# Interface mutations in a minibinder against glutamate-ammonia-ligase adenylyltransferase

The binder covers a mixed surface of glutamate-ammonia-ligase adenylyltransferase from Pseudomonadota: one face of a long helix, the neighbouring loops, a short helix and the edge of a strand. All structures and binding changes described here are computed from predicted complexes, and none is measured.

Target sequence: MPMPMPKLPKLAYWQWIVLVVILSLAADWILNRPDPRAREINAAIQAKASDRLNNYPYRFRAVRVNGDTAVLTTPRNVQVPAFRFIGVIHPEINVKNPNDPAFIAAETELGLVQSEVAAIAAAQPGIKLIQWELDKSWLASHGIEVQ

Starting binder, 76 residues: DIAELEALAAEIIELQRRLKYAGGPEKAEIRRELDAIRAEIYRNGPRYKPKELRAAFGIELYLEREILQIELELAQ

Predicted complex (target, then binder):
Amino acid sequence: MPMPMPKLPKLAYWQWIVLVVILSLAADWILNRPDPRAREINAAIQAKASDRLNNYPYRFRAVRVNGDTAVLTTPRNVQVPAFRFIGVIHPEINVKNPNDPAFIAAETELGLVQSEVAAIAAAQPGIKLIQWELDKSWLASHGIEVQ
Amino acid sequence: DIAELEALAAEIIELQRRLKYAGGPEKAEIRRELDAIRAEIYRNGPRYKPKELRAAFGIELYLEREILQIELELAQ
Repeated sequence: MPMPMPKLPKLAYWQWIVLVVILSLAADWILNRPDPRAREINAAIQAKASDRLNNYPYRFRAVRVNGDTAVLTTPRNVQVPAFRFIGVIHPEINVKNPNDPAFIAAETELGLVQSEVAAIAAAQPGIKLIQWELDKSWLASHGIEVQ
Repeated sequence: DIAELEALAAEIIELQRRLKYAGGPEKAEIRRELDAIRAEIYRNGPRYKPKELRAAFGIELYLEREILQIELELAQ
């Protein structure tokens, strides 16, 4: 296999290499492209959000749309109870006292904010259902590891 | 459905009553039933119409708080 050949084989190899690189970049771009319907939902959230939602320490957002279903991020699920999330965003609250008025207020605010963002998303054209996806990267960056 | 969440609240109240006088084997059973209730709260897929979201999330978070109370008592 004659490498390096001076002119003709090198030119042919470089043309092939450039094609492969372009196809690889195009495939990567297509596979990683943000969902445009999710972007529309997030723009609506930004445009319609109350002060409570805008000032909330966690940013709920749409990550994709599957048919008529919008998938939004959430900091809580069956594996991560709300008190763990609340303990992260409000380290001054004793979340091991469930009757603490500060804890109850934090829970109430979480419910109001999450229901508002879901209502904005559900009002978007073609959206009938909301699904929730645990925000593992946010939780990991705040010391909560989830499998 | 909101009615399912309200039914789970009744189950939690019964677990609280049972916990009051529970020994070790009964506490283990209560913990298993509590885990099942948690799974049911977060059962798959969207279950709530947009107009129900505020009430549903309020009840879910209330149920999580009551569950936390039971878990703290089980740990004693």

Binder helix 3 supplies most of the starting interface. It runs along the target helix spanning F103 to A122 and reaches the loop around P98, forming salt bridges with target R76 and E107. Binder helix 2 meets the target loop from R76 to V78. Each design mutates the working design, meaning the best binder so far, and every mutation refers to a binder residue.

## 1. Y42→V, R54→W and L68→Y

With Y42→V, R54→W and L68→Y, predicted affinity falls sharply. Valine loses the tyrosine's hydrogen bond to target R76 and its contacts with N77 and V78. Binder Y68 trades target P98 and F103 for P81, while binder W54 spreads onto target T108 and G111. The binder also shifts, and the loss cannot be assigned to one mutation.

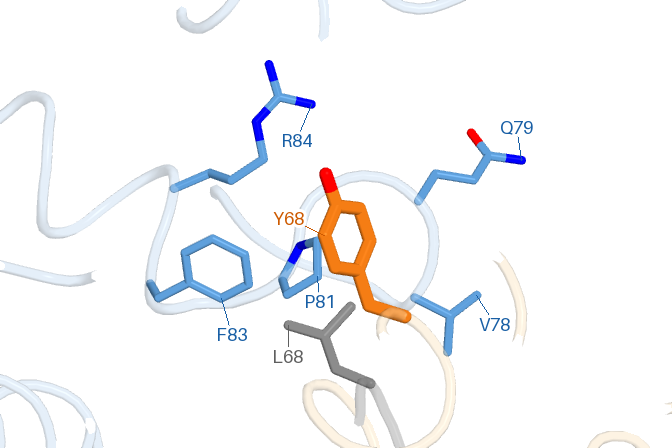
L68→Y near target P81 and F83, with the old binder overlaid on the new pose, the old side chain gray, the new one orange and target residues blue. Here and below, any dashes link polar atoms that lie close in one sampled model; some don't hold up in repeat predictions, and the text doesn't count them.

## 2. R65→N

R65→N is expected to reduce affinity greatly. Arginine lies against target P98, F103 and I104 and forms a salt bridge with E107, whereas the short, neutral asparagine makes no lasting contact. The binder moves, and helix 2 loses its hydrogen bonds to target R76 and V78. This suggests that arginine's reach and charge help position the whole binder.

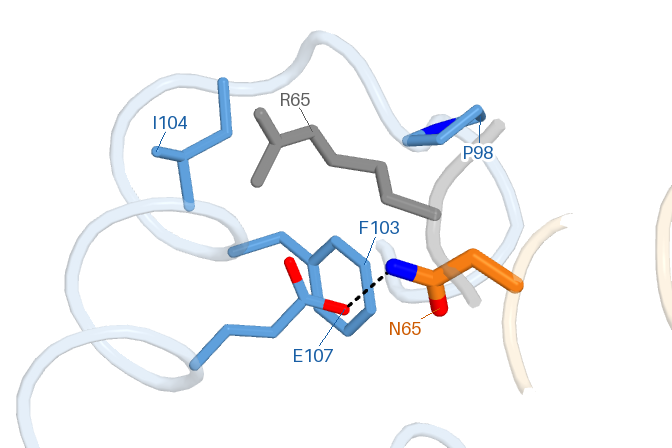
R65→N beside target P98, F103, I104 and E107.

## 3. E4→P, E60→Q and Q69→K

The design carrying E4→P, E60→Q and Q69→K is predicted to bind better and becomes the working design. Binder K69 stays against target P98 and adds a hydrogen bond to N99. Binder Q60 holds target R76 through a hydrogen bond in place of the salt bridge, and binder L61 gains contact with target E107. Position 4 has no stable contact before or after. Lysine's longer reach plausibly helps, but its contribution is not isolated.

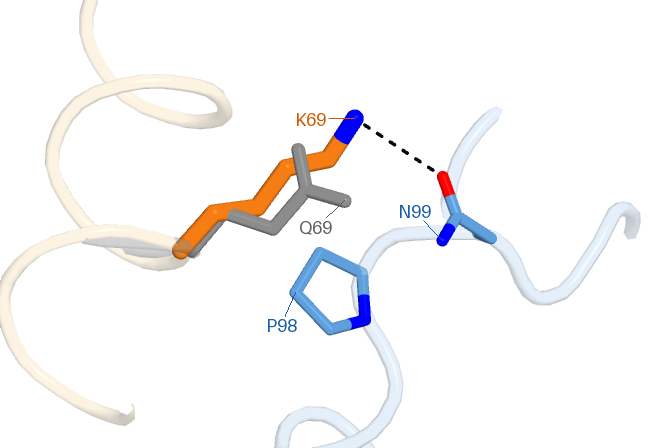
Q69→K beside target P98 and N99.

## 4. L72→W

Predicted affinity falls with L72→W. Leucine rests against target K96 and P98, while tryptophan only grazes K96. The large, rigid ring apparently fits this loop less well, so leucine stays.

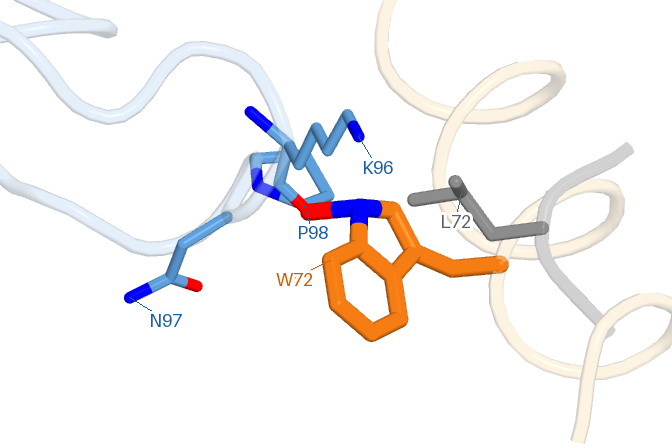
L72→W near target K96, N97 and P98.

## 5. R54→V

R54→V leaves predicted affinity essentially unchanged. Arginine's contact with target L112 gives way to faint contacts with L112 and S115, suggesting that its length and charge contribute little here. The working design keeps R54.

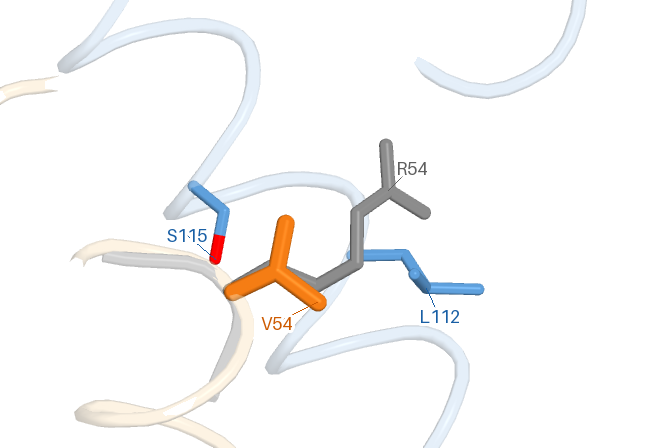
R54→V near target L112 and S115.

## 6. R65→K, L68→H and L72→V

Together, R65→K, L68→H and L72→V are expected to reduce affinity severely. The original residues cover target F83, K96, P98, F103, I104 and E107, but the new complex is too uncertain for contacts to be assigned. Lysine keeps the charge without arginine's flat guanidinium group, histidine adds polarity and valine shortens the reach. Any of these could disturb this largely nonpolar patch.

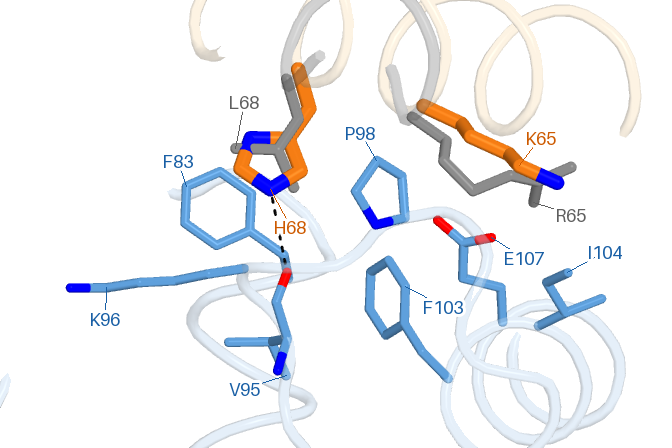
R65→K and L68→H with target F83, P98, F103 and E107.

## 7. L8→M, P46→D and R54→F

After L8→M, P46→D and R54→F, the binder is predicted to bind much worse. Position 8 makes no stable target contact, and position 46 still only skims the target strand around I130. Binder F54 keeps target L112 and adds S115, while binder L61 loses target L110. These modest contact changes do not explain so large a drop.

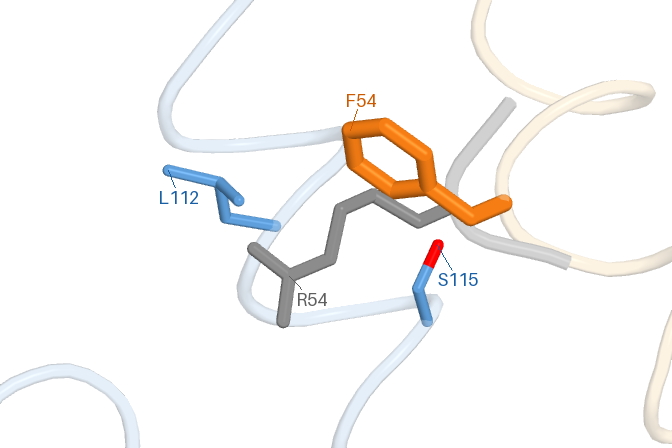
R54→F beside target L112 and S115.

## 8. L53→A

L53→A is expected to reduce affinity. Leucine reaches target S115, A118 and A119, whereas alanine retains only S115. The small side chains on this stretch of target helix probably leave room that a methyl group cannot fill.

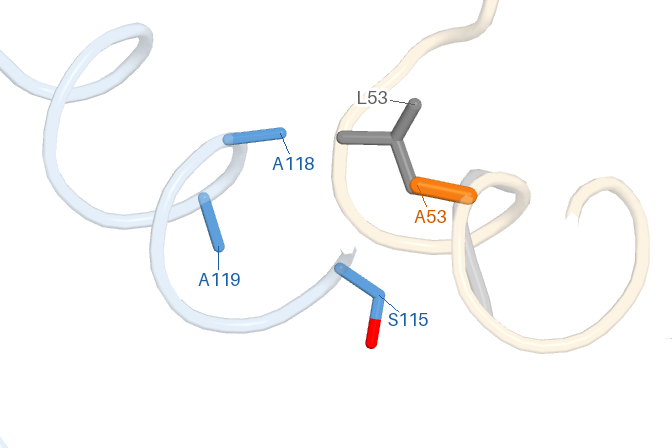
L53→A facing target S115, A118 and A119.

## 9. A39→G, Y42→E and L72→F

Predicted affinity falls steeply with A39→G, Y42→E and L72→F, and the binder cannot be placed reliably. Glutamate removes the ring that meets target N77 and V78, glycine may loosen helix 2, and phenylalanine adds bulk where leucine meets target K96 and P98. Their separate effects are unresolved.

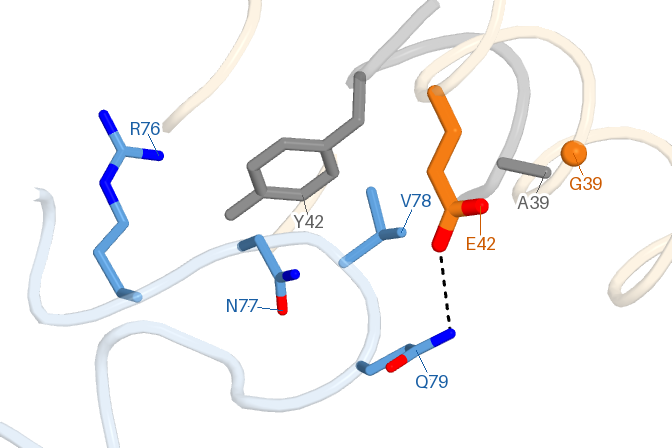
Y42→E and A39→G with the target loop from R76 to Q79.

## 10. Y42→R, F57→W and L68→F

The combination Y42→R, F57→W and L68→F is predicted to bind far worse, with no dependable binding geometry. Arginine puts a positive charge at a position that faces target R76, which could cause repulsion. The other mutations enlarge side chains already seated on the target, F57 against Q114, S115 and W132, and L68 against F83 and P98. Crowding is therefore another possible cause.

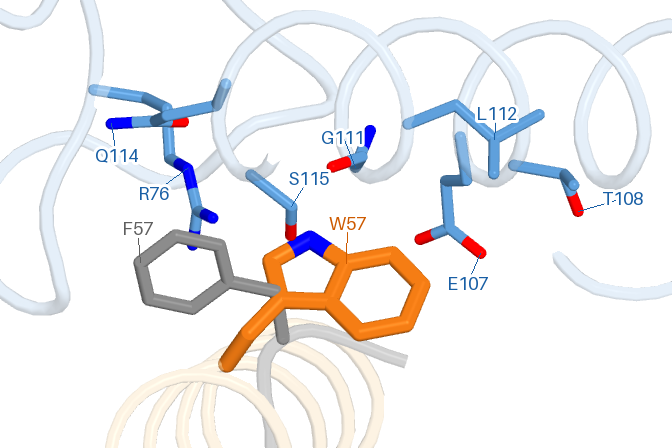
F57→W with target R76, G111, Q114 and S115.

## 11. Y42→F, R54→V and R65→Q

A large fall in predicted affinity follows Y42→F, R54→V and R65→Q, leaving the binder's placement uncertain. Phenylalanine lacks the hydroxyl available to bond with target R76, and glutamine cannot form a salt bridge with target E107. Because R54→V alone is neutral, the changes at 42 and 65 are the likelier causes.

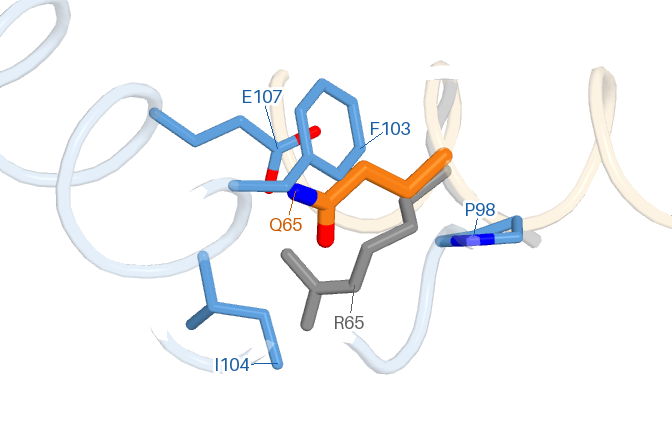
R65→Q near target P98, F103, I104 and E107, with the variant overlaid on the earlier design's pose.

## 12. L61→K

L61→K alone is expected to reduce affinity drastically. Leucine sits among target R76, E107 and L110, and with lysine no well-defined complex emerges. The cost of burying a charge close to target R76 probably outweighs any attraction to E107.

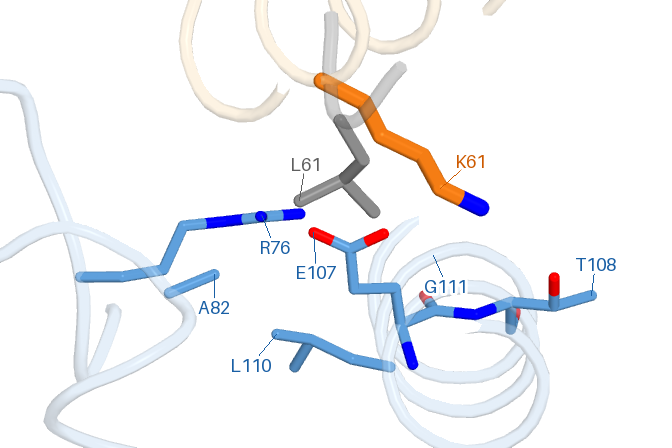
L61→K with target R76, E107 and L110.

## 13. R38→V, P46→Y and Q60→T

With R38→V, P46→Y and Q60→T, the design is predicted to bind much worse, and its contacts cannot be read reliably. In the working design, R38 leans on target V78 and Q60 hydrogen-bonds to target R76. Valine and threonine may be too short for these roles, and both are β-branched residues that suit helices less well. The effect of tyrosine at 46 cannot be separated from theirs.

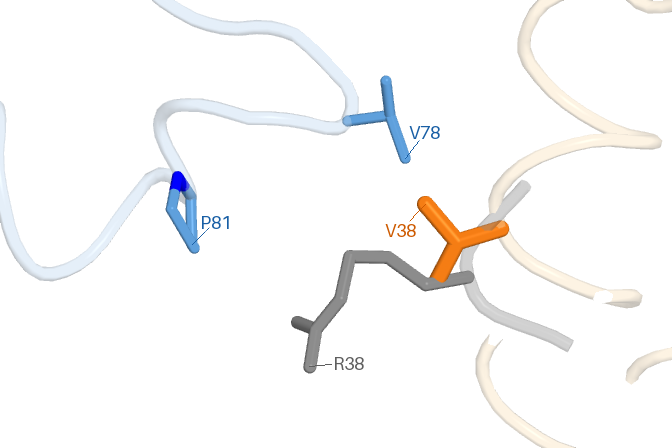
R38→V near target V78 and P81, with the variant overlaid on the earlier design's pose.

## 14. Y42→V, P50→S and L68→F

Y42→V, P50→S and L68→F make predicted affinity fall sharply, and no convincing arrangement of the chains results. The mutations replace the binder residues that engage the target's R76 loop, A122 and F83, respectively. Disturbing such widely spaced sites together may unseat the binder.

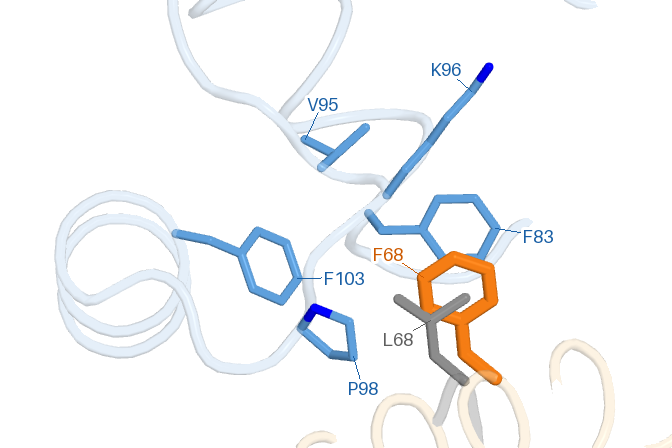
L68→F with target F83, V95, P98 and F103.

## 15. P46→R, E64→K and K69→H

P46→R, E64→K and K69→H are expected to reduce affinity greatly, and the modelled complex is unreliable. Binder E64 accepts a hydrogen bond from the backbone of target A82, which a lysine side chain cannot do. Histidine may also fall short of target N99, the partner of binder K69. Neither explanation is tested alone.

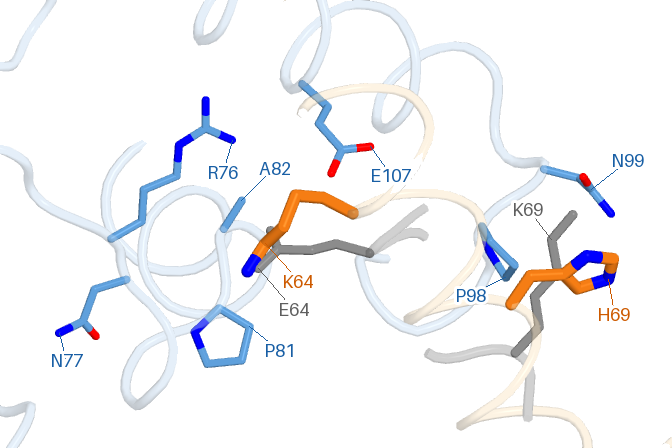
E64→K and K69→H with target R76, A82, P98 and N99.

## 16. Y42→W

The Y42→W design is predicted to bind worse. Tryptophan still lies against target R76, N77 and V78, but the hydrogen bond to R76 disappears. An aromatic ring thus appears to preserve the packing, while tyrosine's hydroxyl probably adds a useful polar interaction.

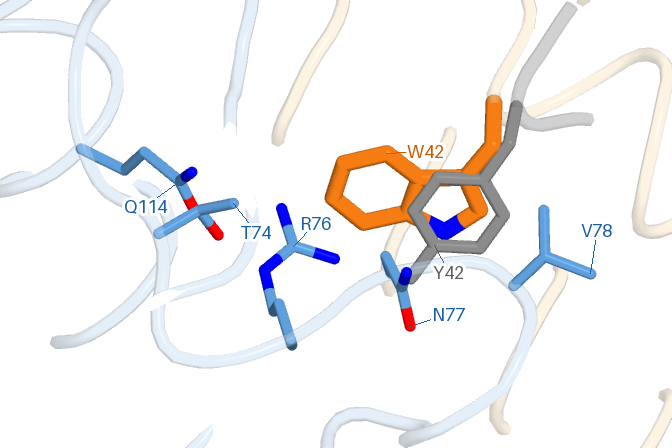
Y42→W beside target R76, N77 and V78.

## 17. R54→Y, F57→T and R65→H

Predicted affinity falls with R54→Y, F57→T and R65→H. Binder Y54 meets target S115 instead of L112, and binder T57 gives up target Q114, S115 and W132 for G111. Binder H65 loses the salt bridge but hydrogen-bonds to target E107 and the P98 backbone. Elsewhere, binder Y48 gains a backbone hydrogen bond with target I130, while binder K69 loses its bond to target N99. The new interactions seem to compensate only in part.

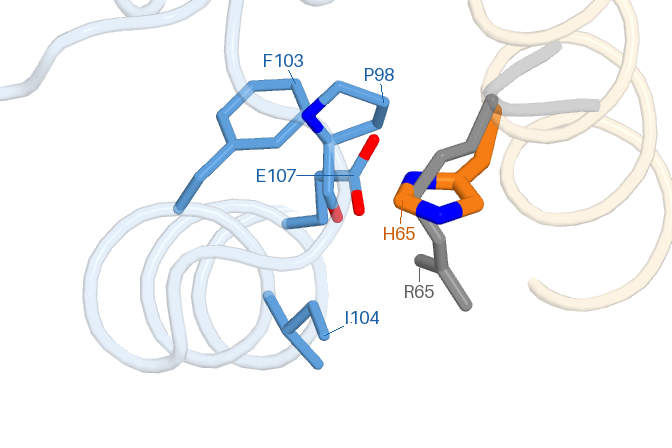
R65→H beside target P98, F103, I104 and E107.

## 18. G58→A

G58→A is expected to enhance affinity and is carried forward. Neither residue makes a stable target contact. Nearby, binder L53 exchanges target A118 for I130 and binder R54 gains target S115, while binder L61 and L72 lose target L110 and K96, respectively. These contacts do not clearly explain the gain. Alanine favors helices more than glycine does and may stabilize helix 3.

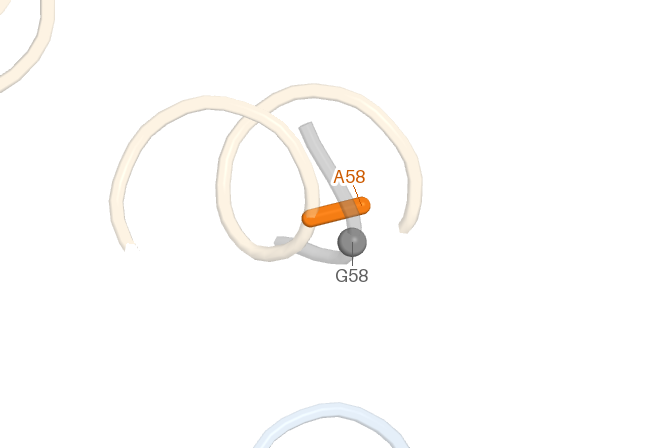
G58→A, with no target residue close enough to be drawn.

## The resulting binder and the target's preferences

Design 18 is the best overall. It carries E4→P, G58→A, E60→Q and Q69→K and is predicted to bind far better than the starting binder.

Final sequence: DIAPLEALAAEIIELQRRLKYAGGPEKAEIRRELDAIRAEIYRNGPRYKPKELRAAFAIQLYLEREILKIELELAQ

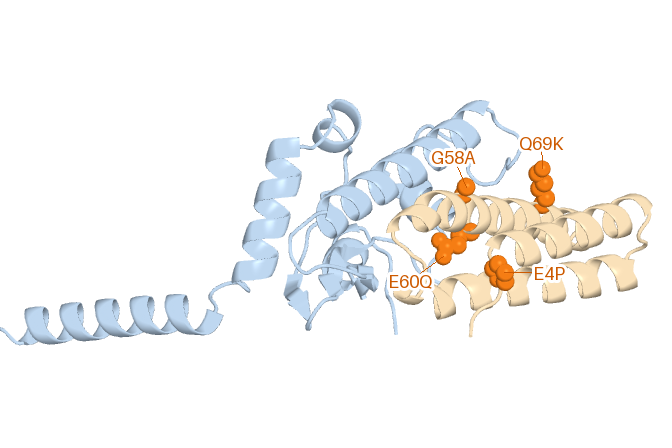
The final complex, with the target pale blue, the binder pale orange and the side chains that differ from the start as orange spheres.

The predictions favor a binder that lays helix 3 along the target's long helix while helix 2 holds the R76 loop. Single mutations give the clearest guidance. Binder position 65 favors arginine, spanning target P98, F103 and I104 and pairing with E107. Position 61 favors nonpolar leucine over lysine, and position 42 favors tyrosine, which both covers the target loop and hydrogen-bonds to R76. Leucine suits 53 and 72, alanine is preferred to glycine at 58, and 54 tolerates valine.

Support is less direct for binder positions changed only in combination. The favored interface has phenylalanine at 57 against target W132, leucine at 68 against target F83 and arginine at 38 against target V78. Polar side chains at 60, 64 and 69 hydrogen-bond to target R76, the A82 backbone and N99, respectively.

The predictions argue against a short neutral residue at 65, a positive charge at 61, loss of the hydroxyl at 42, truncation at 53 and a bulky ring at 72. They favor keeping these anchors intact while adjusting the polar contacts around them and the helix that carries them.